The target was a PPOX class F420-dependent oxidoreductase of the TIGR03668 family, from Actinomycetota. Its sequence, possibly a single domain, was: MGQSASVAELPPWARTLLERSRVARLGMVDDEGGPRVLPITYAMADGALVTAVDHKRKQTPPDRLARVRWLRARPRAALTVDRYEEDWTELGWVQAIGRVTILDAADAAGAIAALRSRYPQYRDRAPAGPVLLLEPDRVLWWRA

The site spanned strands, helices and loops, and faced an antibody Fv whose heavy chain (HC) and light chain (LC) began as: VH: EVQLVESGGGLVQPGGSLRLSCAASGYTFSKYRIHWVRQAPGKGLEWVGYNLASLGVINYNEKFKGRFTISSDKSKNTAYLQMNSLRAEDTAVYYCSRSGTGFYLDYWGQGTLVTVSS VL: DIQMTQSPSSLSASVGDRVTITCRASQAIYNKLAWYQQKPGKAPKLLIYSASNLQTGVPSRFSGSGSGTDFTLTISSLQPEDFATYYCQETFSDPFTFGQGTKVEIK

Folding the sequences together gives this model.
């Protein structure tokens, strides 16, 4: 079990879990002060964690648009990835907590490139944005 | 010995353009934000925006977006503020300053004066 | 956008005086506040970050307190080199806004 101020100090197993997970859970606070947790695609880029709000789909869920509003008001979030196995000696998770900056996709070329590198769907159709840039100031990890 | 040095200020007519430079030294340039902050004569401080070179991230005060363009050149450890369609109210001392992820501005350049006058 | 309101706009004080400057945010910003000192013709200098942390090299007579919306910069015993303009800045959410400044003048 451990904690640091940045992803730079992650042990190799935790870094691998964070780098290789395909979906993370992003926690934030809604406009009523309540907790919200949403699944996201994400990439790690130079010590930051990036995700994009892709609104080109015909049916953008209200929660996807609302997350931008919530994070503007309270620009702090938690990102969690985990590994579940039926053999509980194989369990582990990583959590990154920090400030979120909301950026137009045109102003976040490095983040867009990182996402396109990880997800073929983004190579075919780049995210229109906005980009959510999470810069951790607290990182936690645990394994069995 | 972190140092930031602005240059490129001067007198320009309304509607004109200027490019300001901020030469940085004494630290790993691409890992810190370079902010632009301006101060009109006898007035307070106003945040213009920043560049974070490691991620190719630019963040603007919406008030300036479109007229001002922020960029950098990592090979020269230099940030730039391109100002277009200048108006009299853009007359100010322009500072560059550095921050990490806490966004407090720990080192400042000396400033460069931009005067927009006919 | 977050509005930062400083009080007072100016004050006169003597060497040795205790000086208090306040800064109010238009919404809660937790401890995401910085204080700067600026002397005429010079760039601002960081004094306090995260509301209460003293920047390296800043004299211990400077202190910051507060959280949420109300913040205070205190100079416990004013020195001749402390006559300057002081600014607060929220570091919570872009655009990162400054207070209008407080000029501290010699009496």
């Amino acid at each position: 079990m451990g904690q640091s101020a940045s992803v730079a100090e992650l042990p190799p197993w935790a870094r691998t879990l964070l780098e290789r997970s395909r979906v993370a859970r992003l926690g934030m606070v809604d406009d009523e002060g309540g907790p919200r947790v949403l699944p996201i695609t994400y990439a790690m880029a130079d010590g930051a964690l990036v995700t994009a709000v892709d609104h080109k789909r015909k049916q953008t869920p209200p929660d996807r648009l609302a997350r931008v509003r919530w994070l503007r008001a309270r620009p702090r979030a938690a990102l969690t990835v985990d590994r579940y196995e039926e053999d509980w000696t194989e369990l582990g998770w990583v959590q990154a907590i920090g400030r979120v900056t909301i950026l137009d996709a045109a102003d976040a070329a490095g983040a867009i490139a990182a996402l396109r590198s990880r997800y073929p769907q983004y190579r075919d159709r780049a995210p229109a944005g906005p980009v959510l840039l999470l810069e951790p100031d607290r990182v936690l990890w645990w394994r069995a | 010995e972190v140092q930031l040095v602005e240059s490129g200020g001067g007198l320009v007519q309304p509607g004109g353009s200027l490019r300001l430079s901020c030469a940085a030294s004494g630290y790993t340039f691409s890992k810190y934000r370079i902010h632009w902050v301006r101060q009109a004569p006898g007035k307070g401080l106003e945040w213009v925006g920043y560049n974070l070179a490691s991620l190719g991230v630019i963040n603007y005060n919406e008030k300036f977006k479109g007229r001002f363009t922020i960029s950098s050149d990592k090979s020269k450890n230099t940030a730039y503020l391109q100002m277009n369609s200048l108006r009299a109210e853009d007359t100010a001392v322009y500072y560059c300053s550095r921050s990490g992820t806490g966004f407090y501005l720990d080192y400042w350049g000396q400033g460069t004066l931009v005067t927009v006058s006919s | 956008d977050i509005q930062m309101t400083q009080s007072p706009s100016s004050l006169s004080a003597s060497v040795g005086d205790r000086v208090t400057i306040t800064c109010r945010a238009s919404q809660a910003i937790y401890n995401k506040l910085a204080w700067y000192q600026q002397k005429p013709g010079k760039a601002p200098k960081l004094l306090i970050y995260s509301a209460s942390n003293l920047q390296t090299g800043v004299p211990s007579r400077f202190s910051g307190s507060g959280s949420g919306t109300d913040f205070t910069l205190t100079i416990s015993s004013l020195q001749p080199e402390d006559f300057a303009t002081y600014y607060c800045q929220e570091t919570f959410s872009d655009p990162f806004t400054f207070g209008q400044g407080t000029k501290v003048e010699i009496k």

All complexes were modeled, and all binding outcomes were predictions drawn from them. Numbering ran sequentially along each chain.

In the starting design, the first baseline, CDR-H2 lay against target A45, D46, L103, A108 and L133 and made backbone hydrogen bonds with target D107, A109 and G110. Salt bridges joined HC K31 to target D46, HC R33 to target E135, and framework HC K65 to target D104 and D107. CDR-H3 and CDR-L3 met at target R99.

## Design 1

HC L55->Q with HC V57->A greatly weakened predicted affinity. These CDR-H2 residues had covered a largely nonpolar patch including target A45, L103 and L133. No reliable pose emerged, perhaps because polar glutamine and small alanine covered it poorly.

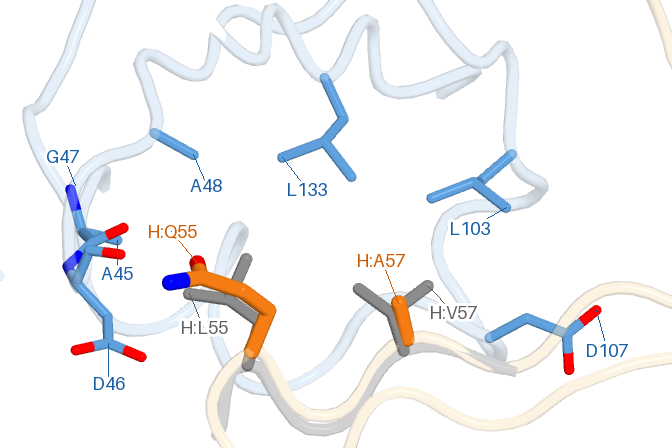
HC L55->Q and V57->A overlaid on the baseline pose near target A45, L103 and L133, with old side chains gray, new ones orange and target residues blue. The close-ups each come from a single predicted structure, whose polar contacts are dashed; a bond that most other predictions lack is treated as absent in the text.

## Design 2

Under HC L55->R and LC T91->V, modeled binding was far worse. The CDR-L3 threonine had bonded to target R99 through its backbone, which valine could also do. The variant could not be placed confidently, and a charge on the leucine's nonpolar patch seemed the likelier cause.

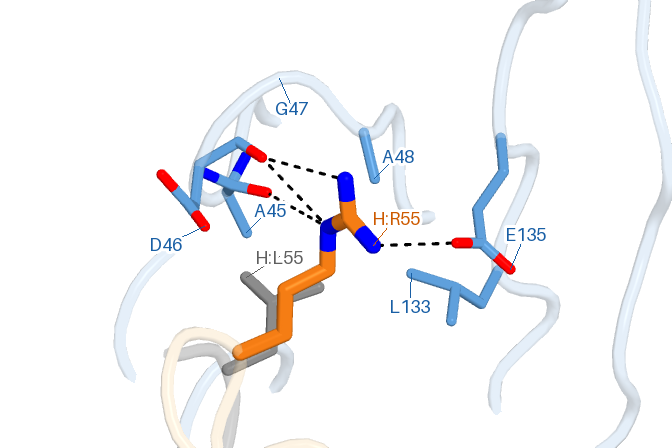
HC L55->R near target A45, D46 and L133.

## Design 3

There was reason to expect that HC L52->E with LC Q27->H made binding much weaker. The original residues, in CDR-H2 and CDR-L1, had only grazed target E135 and A73, respectively. Repulsion between glutamates was plausible, but there was no dependable structure to confirm it.

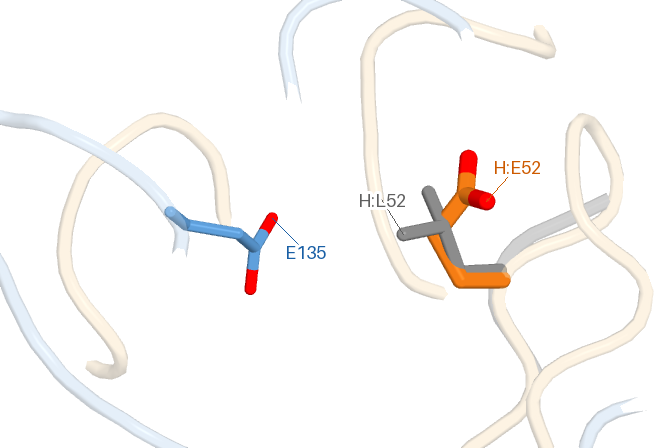
HC L52->E overlaid on the baseline pose near target E135.

## Design 4

Edited by HC R33->G and HC L55->A, the antibody was predicted to bind far less strongly. The edits removed the CDR-H1 charge that paired with target E135 and shortened the side chain against target A45 and L133. Either loss might have explained the unresolved pose.

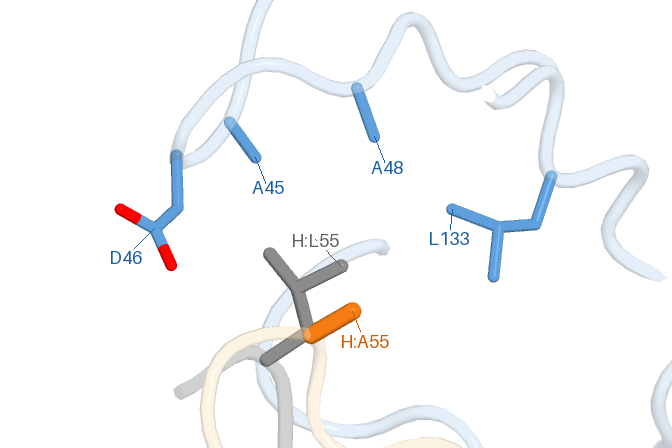
HC L55->A overlaid on the baseline pose near target A45, D46 and L133.

## Design 5

The edits were HC R33->Y and HC V57->R. Computed affinity worsened sharply, with no trustworthy complex. Tyrosine could not keep the salt bridge to target E135, and arginine probably suited the valine's nonpolar neighbors, target L103 and A108, poorly.

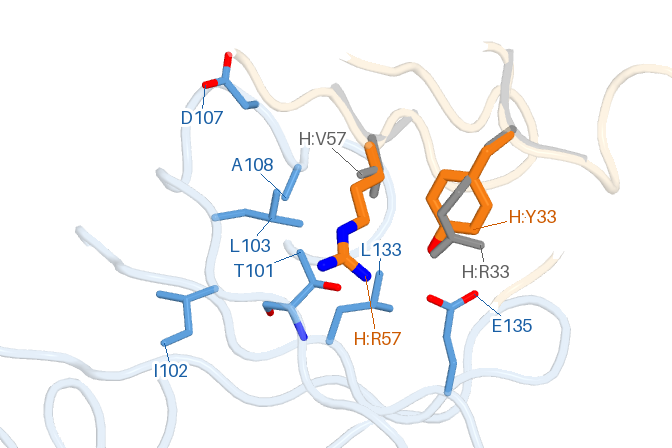
HC V57->R and R33->Y overlaid on the baseline pose near target L103, A108 and E135.

## Design 6

HC G56->P with HC I58->R seemed highly unfavorable to modeled binding. Both positions had bonded backbone to backbone, with target A109 and D107 respectively. Proline lacks an amide hydrogen and restricts the backbone, so it may have disrupted this pairing, although the variant's placement was uncertain.

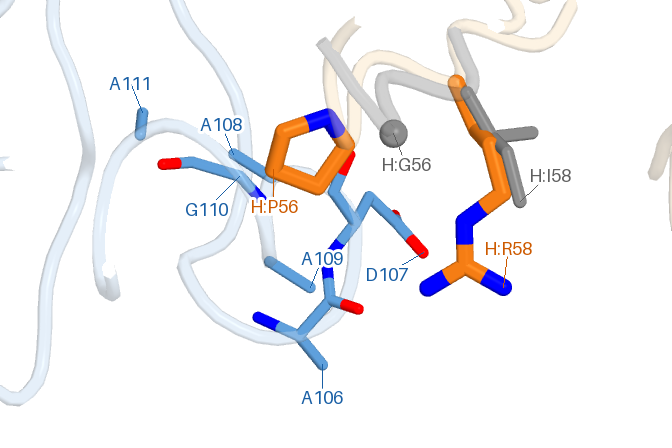
HC G56->P and I58->R overlaid on the baseline pose near target D107, A109 and G110.

## Design 7

HC S30->R with HC A53->P left predicted affinity about as it was, and neither was kept. Neither position had made steady contact. HC R30 gained a salt bridge to target D46 as HC K31 lost its own, suggesting an exchange of partners. HC P53 stayed unengaged, and HC G56 lost its bond to target A109.

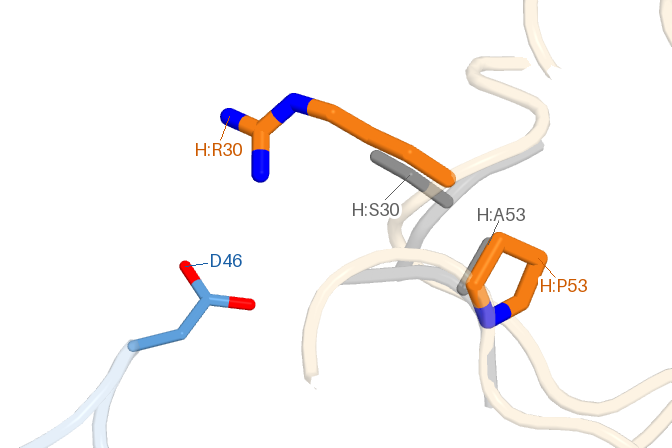
HC S30->R and A53->P with target D46.

## Design 8

Under HC L55->G and LC F92->Y, computed binding was much worse. Glycine removed the side chain resting on target A45, D46 and L133, while tyrosine added a hydroxyl to the CDR-L3 ring against target P75. This design gave no credible pose and could not by itself separate the two effects.

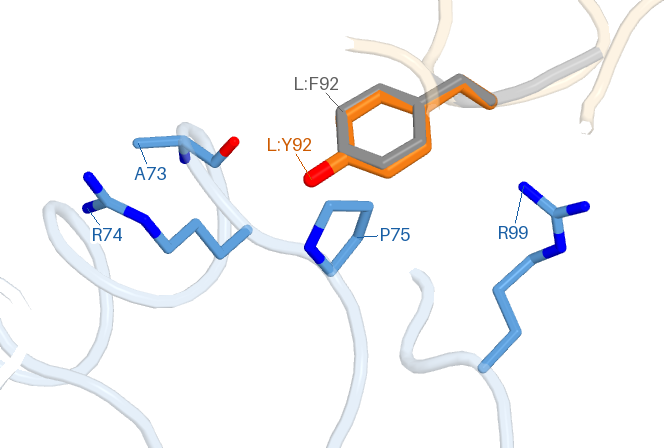
LC F92->Y overlaid on the baseline pose near target P75 and R99.

## Design 9

HC T101->V with LC F92->S was expected to make binding far weaker. The CDR-H3 threonine had rested against target E135, and the phenylalanine against target P75. Losing the hydroxyl or the aromatic ring may have mattered, but the geometry was too uncertain to tell.

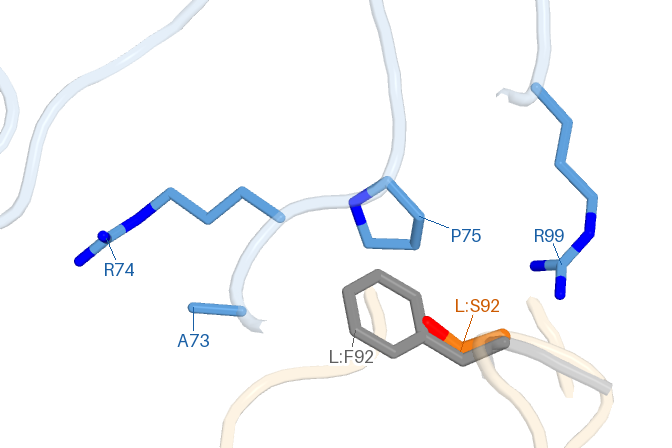
LC F92->S near target P75 and R99.

## Design 10

With HC T101->N and HC G102->S, the antibody was predicted to bind about as strongly, and the baseline stood. Asparagine, polar like threonine, preserved the contact with target E135. Serine made no lasting contact where glycine had merely brushed target R99.

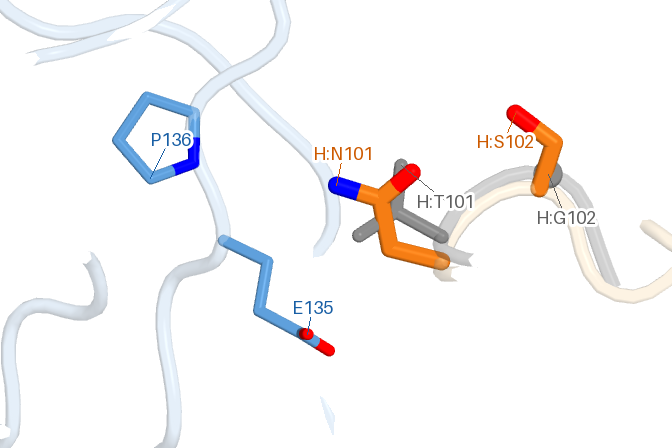
HC T101->N and G102->S near target E135 and P136.

## Design 11

Next came HC Y50->R and HC L55->V. Predicted affinity worsened. In CDR-H2, tyrosine had skimmed target T101, whereas arginine paired with target E135 but approached the like charge of target R99, which lost its bond to LC T91. Valine retained only target A45 among the leucine's partners. These costs apparently outweighed new hydrogen bonds from HC G56 and N59 to target G110 and T101.

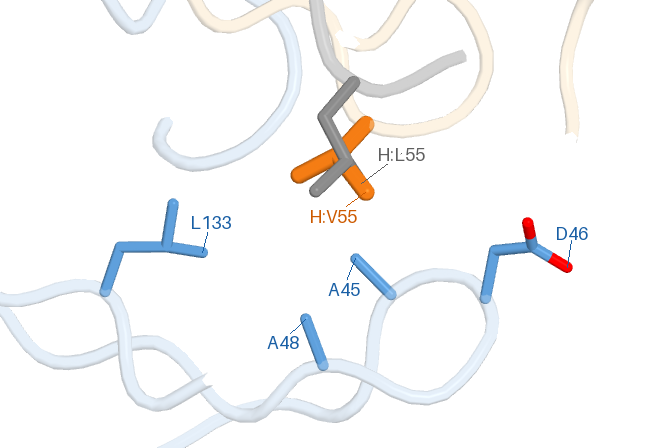
HC L55->V near target A45, D46 and L133.

## Design 12

HC G56->E with LC F92->Y appeared favorable to modeled binding, and this design became the baseline. Glutamate kept the backbone bond to target A109 and added packing there, although HC L55 lost touch with target L133. Tyrosine preserved the contacts with target P75 and R99. Neither edit could be credited alone, but tyrosine's acceptance here implicated HC L55->G in design 8.

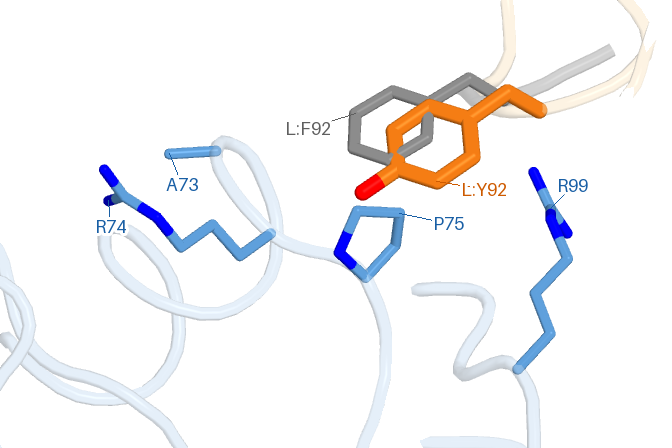
LC F92->Y near target P75 and R99.

## Design 13

HC G102->T with HC F103->Y improved predicted affinity, and both were carried forward. HC position 102 had no stable contact before or after. Tyrosine still lay against target R99 and now also packed against and hydrogen-bonded to target E135, suggesting that a hydroxyl-bearing ring suited these polar strand residues.

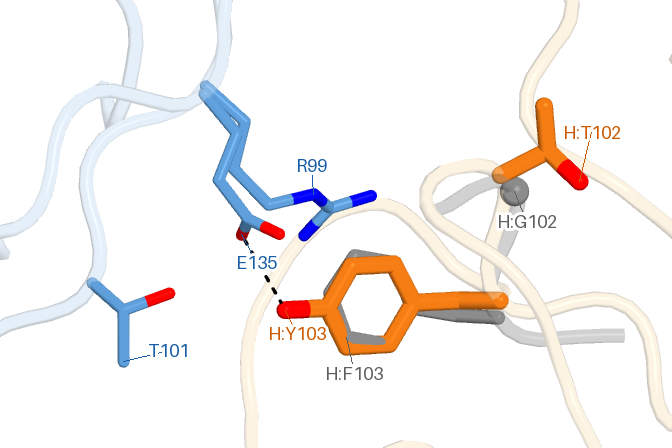
HC F103->Y and G102->T near target R99, T101 and E135.

## Design 14

Under HC E56->D and LC S93->L, computed binding was essentially unaffected, and the baseline remained. The shorter aspartate kept the backbone bond to target A109 but lost the packing. Leucine settled against target P75, which serine had only grazed, and HC Y103 gained a hydrogen bond to target T101. Gains and losses may have canceled.

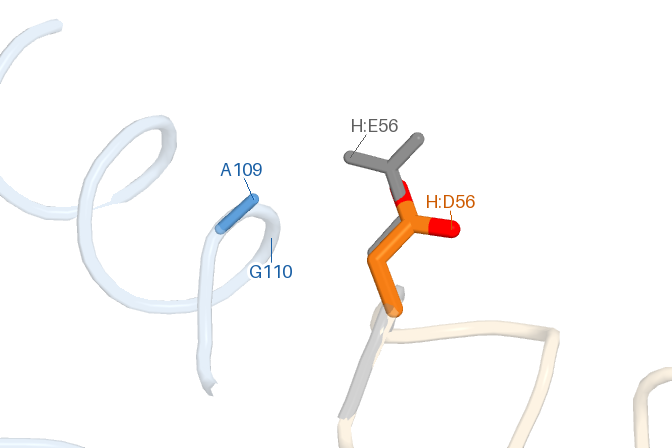
HC E56->D near target A109 and G110.

## Design 15

HC V57->L with LC F96->E was expected to make binding neither clearly stronger nor weaker, and was not retained. Leucine added target L133 to the valine's contacts. Glutamate turned a marginal contact with target R99 into a salt bridge, while the backbone bond to that arginine shifted from LC Y92 to LC S93. The added contacts did not explain the flat result.

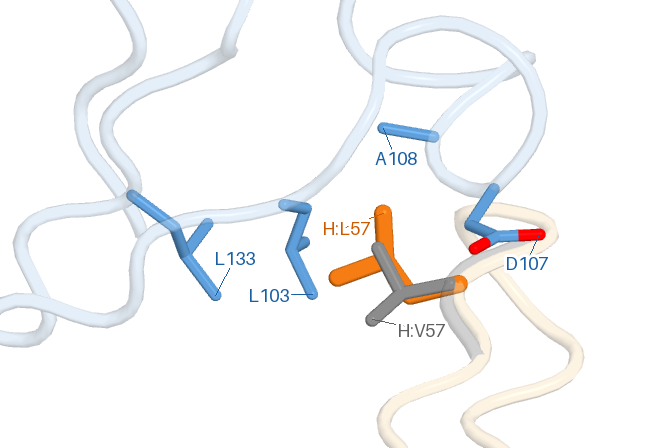
HC V57->L near target L103, A108 and L133.

## Design 16

Edited by HC L55->P and LC F96->E, the antibody was predicted to bind less strongly. Proline still touched target A45 and D46, but the backbone bond to target G110 passed to HC E56, which lost its packing on target A109. The HC K31 salt bridge also disappeared. LC E96 paired with target R99 as in design 15, making proline the likelier cause.

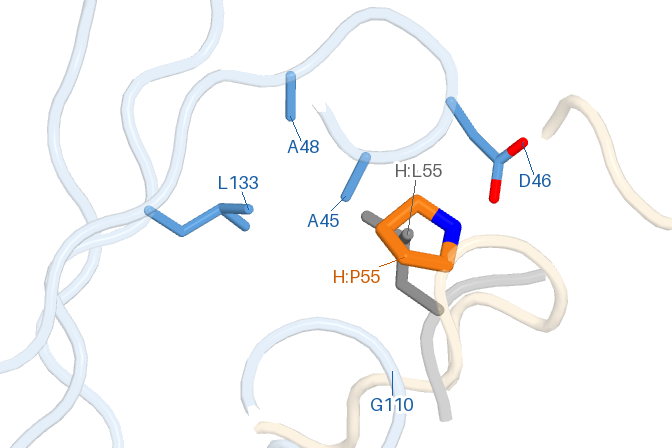
HC L55->P near target A45, D46 and G110.

## Design 17

The edits were HC T101->K and LC T91->V. Predicted affinity improved, and both entered the baseline. Where threonine had by now scarcely reached target E135, lysine lay against it and hydrogen-bonded to the backbones of target A5 and P136, plausibly helped by its length and charge. Valine kept the backbone bond to target R99, and HC Y103 moved its hydrogen bond from target E135 to target T101.

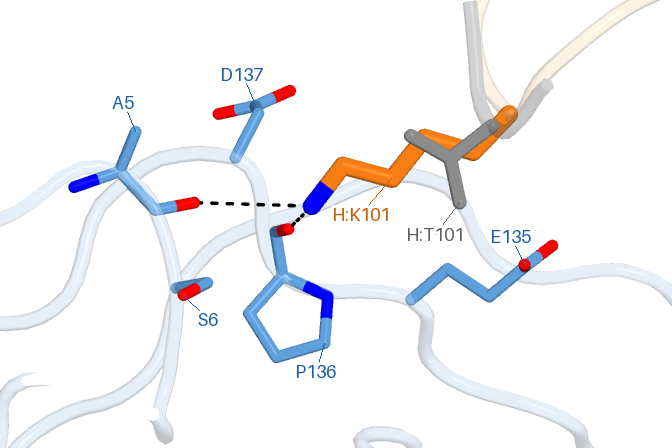
HC T101->K near target A5, E135 and P136.

## What the predictions favored

Design 17 was the best overall, with predicted binding far better than at the start. It carried HC G56->E, T101->K, G102->T and F103->Y, with LC T91->V and F92->Y: VH: EVQLVESGGGLVQPGGSLRLSCAASGYTFSKYRIHWVRQAPGKGLEWVGYNLASLEVINYNEKFKGRFTISSDKSKNTAYLQMNSLRAEDTAVYYCSRSGKTYYLDYWGQGTLVTVSS VL: DIQMTQSPSSLSASVGDRVTITCRASQAIYNKLAWYQQKPGKAPKLLIYSASNLQTGVPSRFSGSGSGTDFTLTISSLQPEDFATYYCQEVYSDPFTFGQGTKVEIK

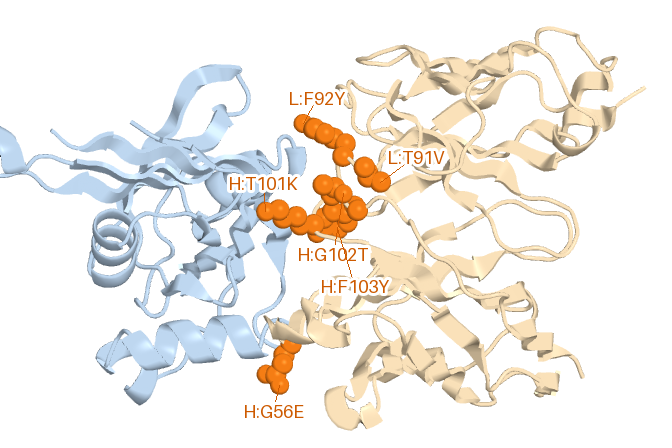
The final complex, with the target pale blue, the binder pale orange and side chains differing from the start as orange spheres.

Because edits came in pairs, preferences at single positions remained inferences. The predictions most consistently favored leucine at HC 55, against target A45 and D46: every design replacing it fared worse. They also favored an aliphatic residue at HC 57 against target L103 and A108, and a CDR-H2 backbone able to pair with target D107, A109 and G110, with glutamate at HC 56 adding packing.

Around this core, the favored design met target D46, E135, D104 and D107 with basic side chains at HC 31, 33 and 65, and reached the target backbone with lysine at HC 101. It set aromatic rings at HC 103 and LC 92 against target R99 and P75, while LC 91 and 92 held target R99 through their backbones.

The predictions argued against proline at HC 55 or 56, an acid at HC 52, arginine at HC 50 or 57, and loss of HC R33 or the ring at LC 92. A new salt bridge did not guarantee better predicted binding.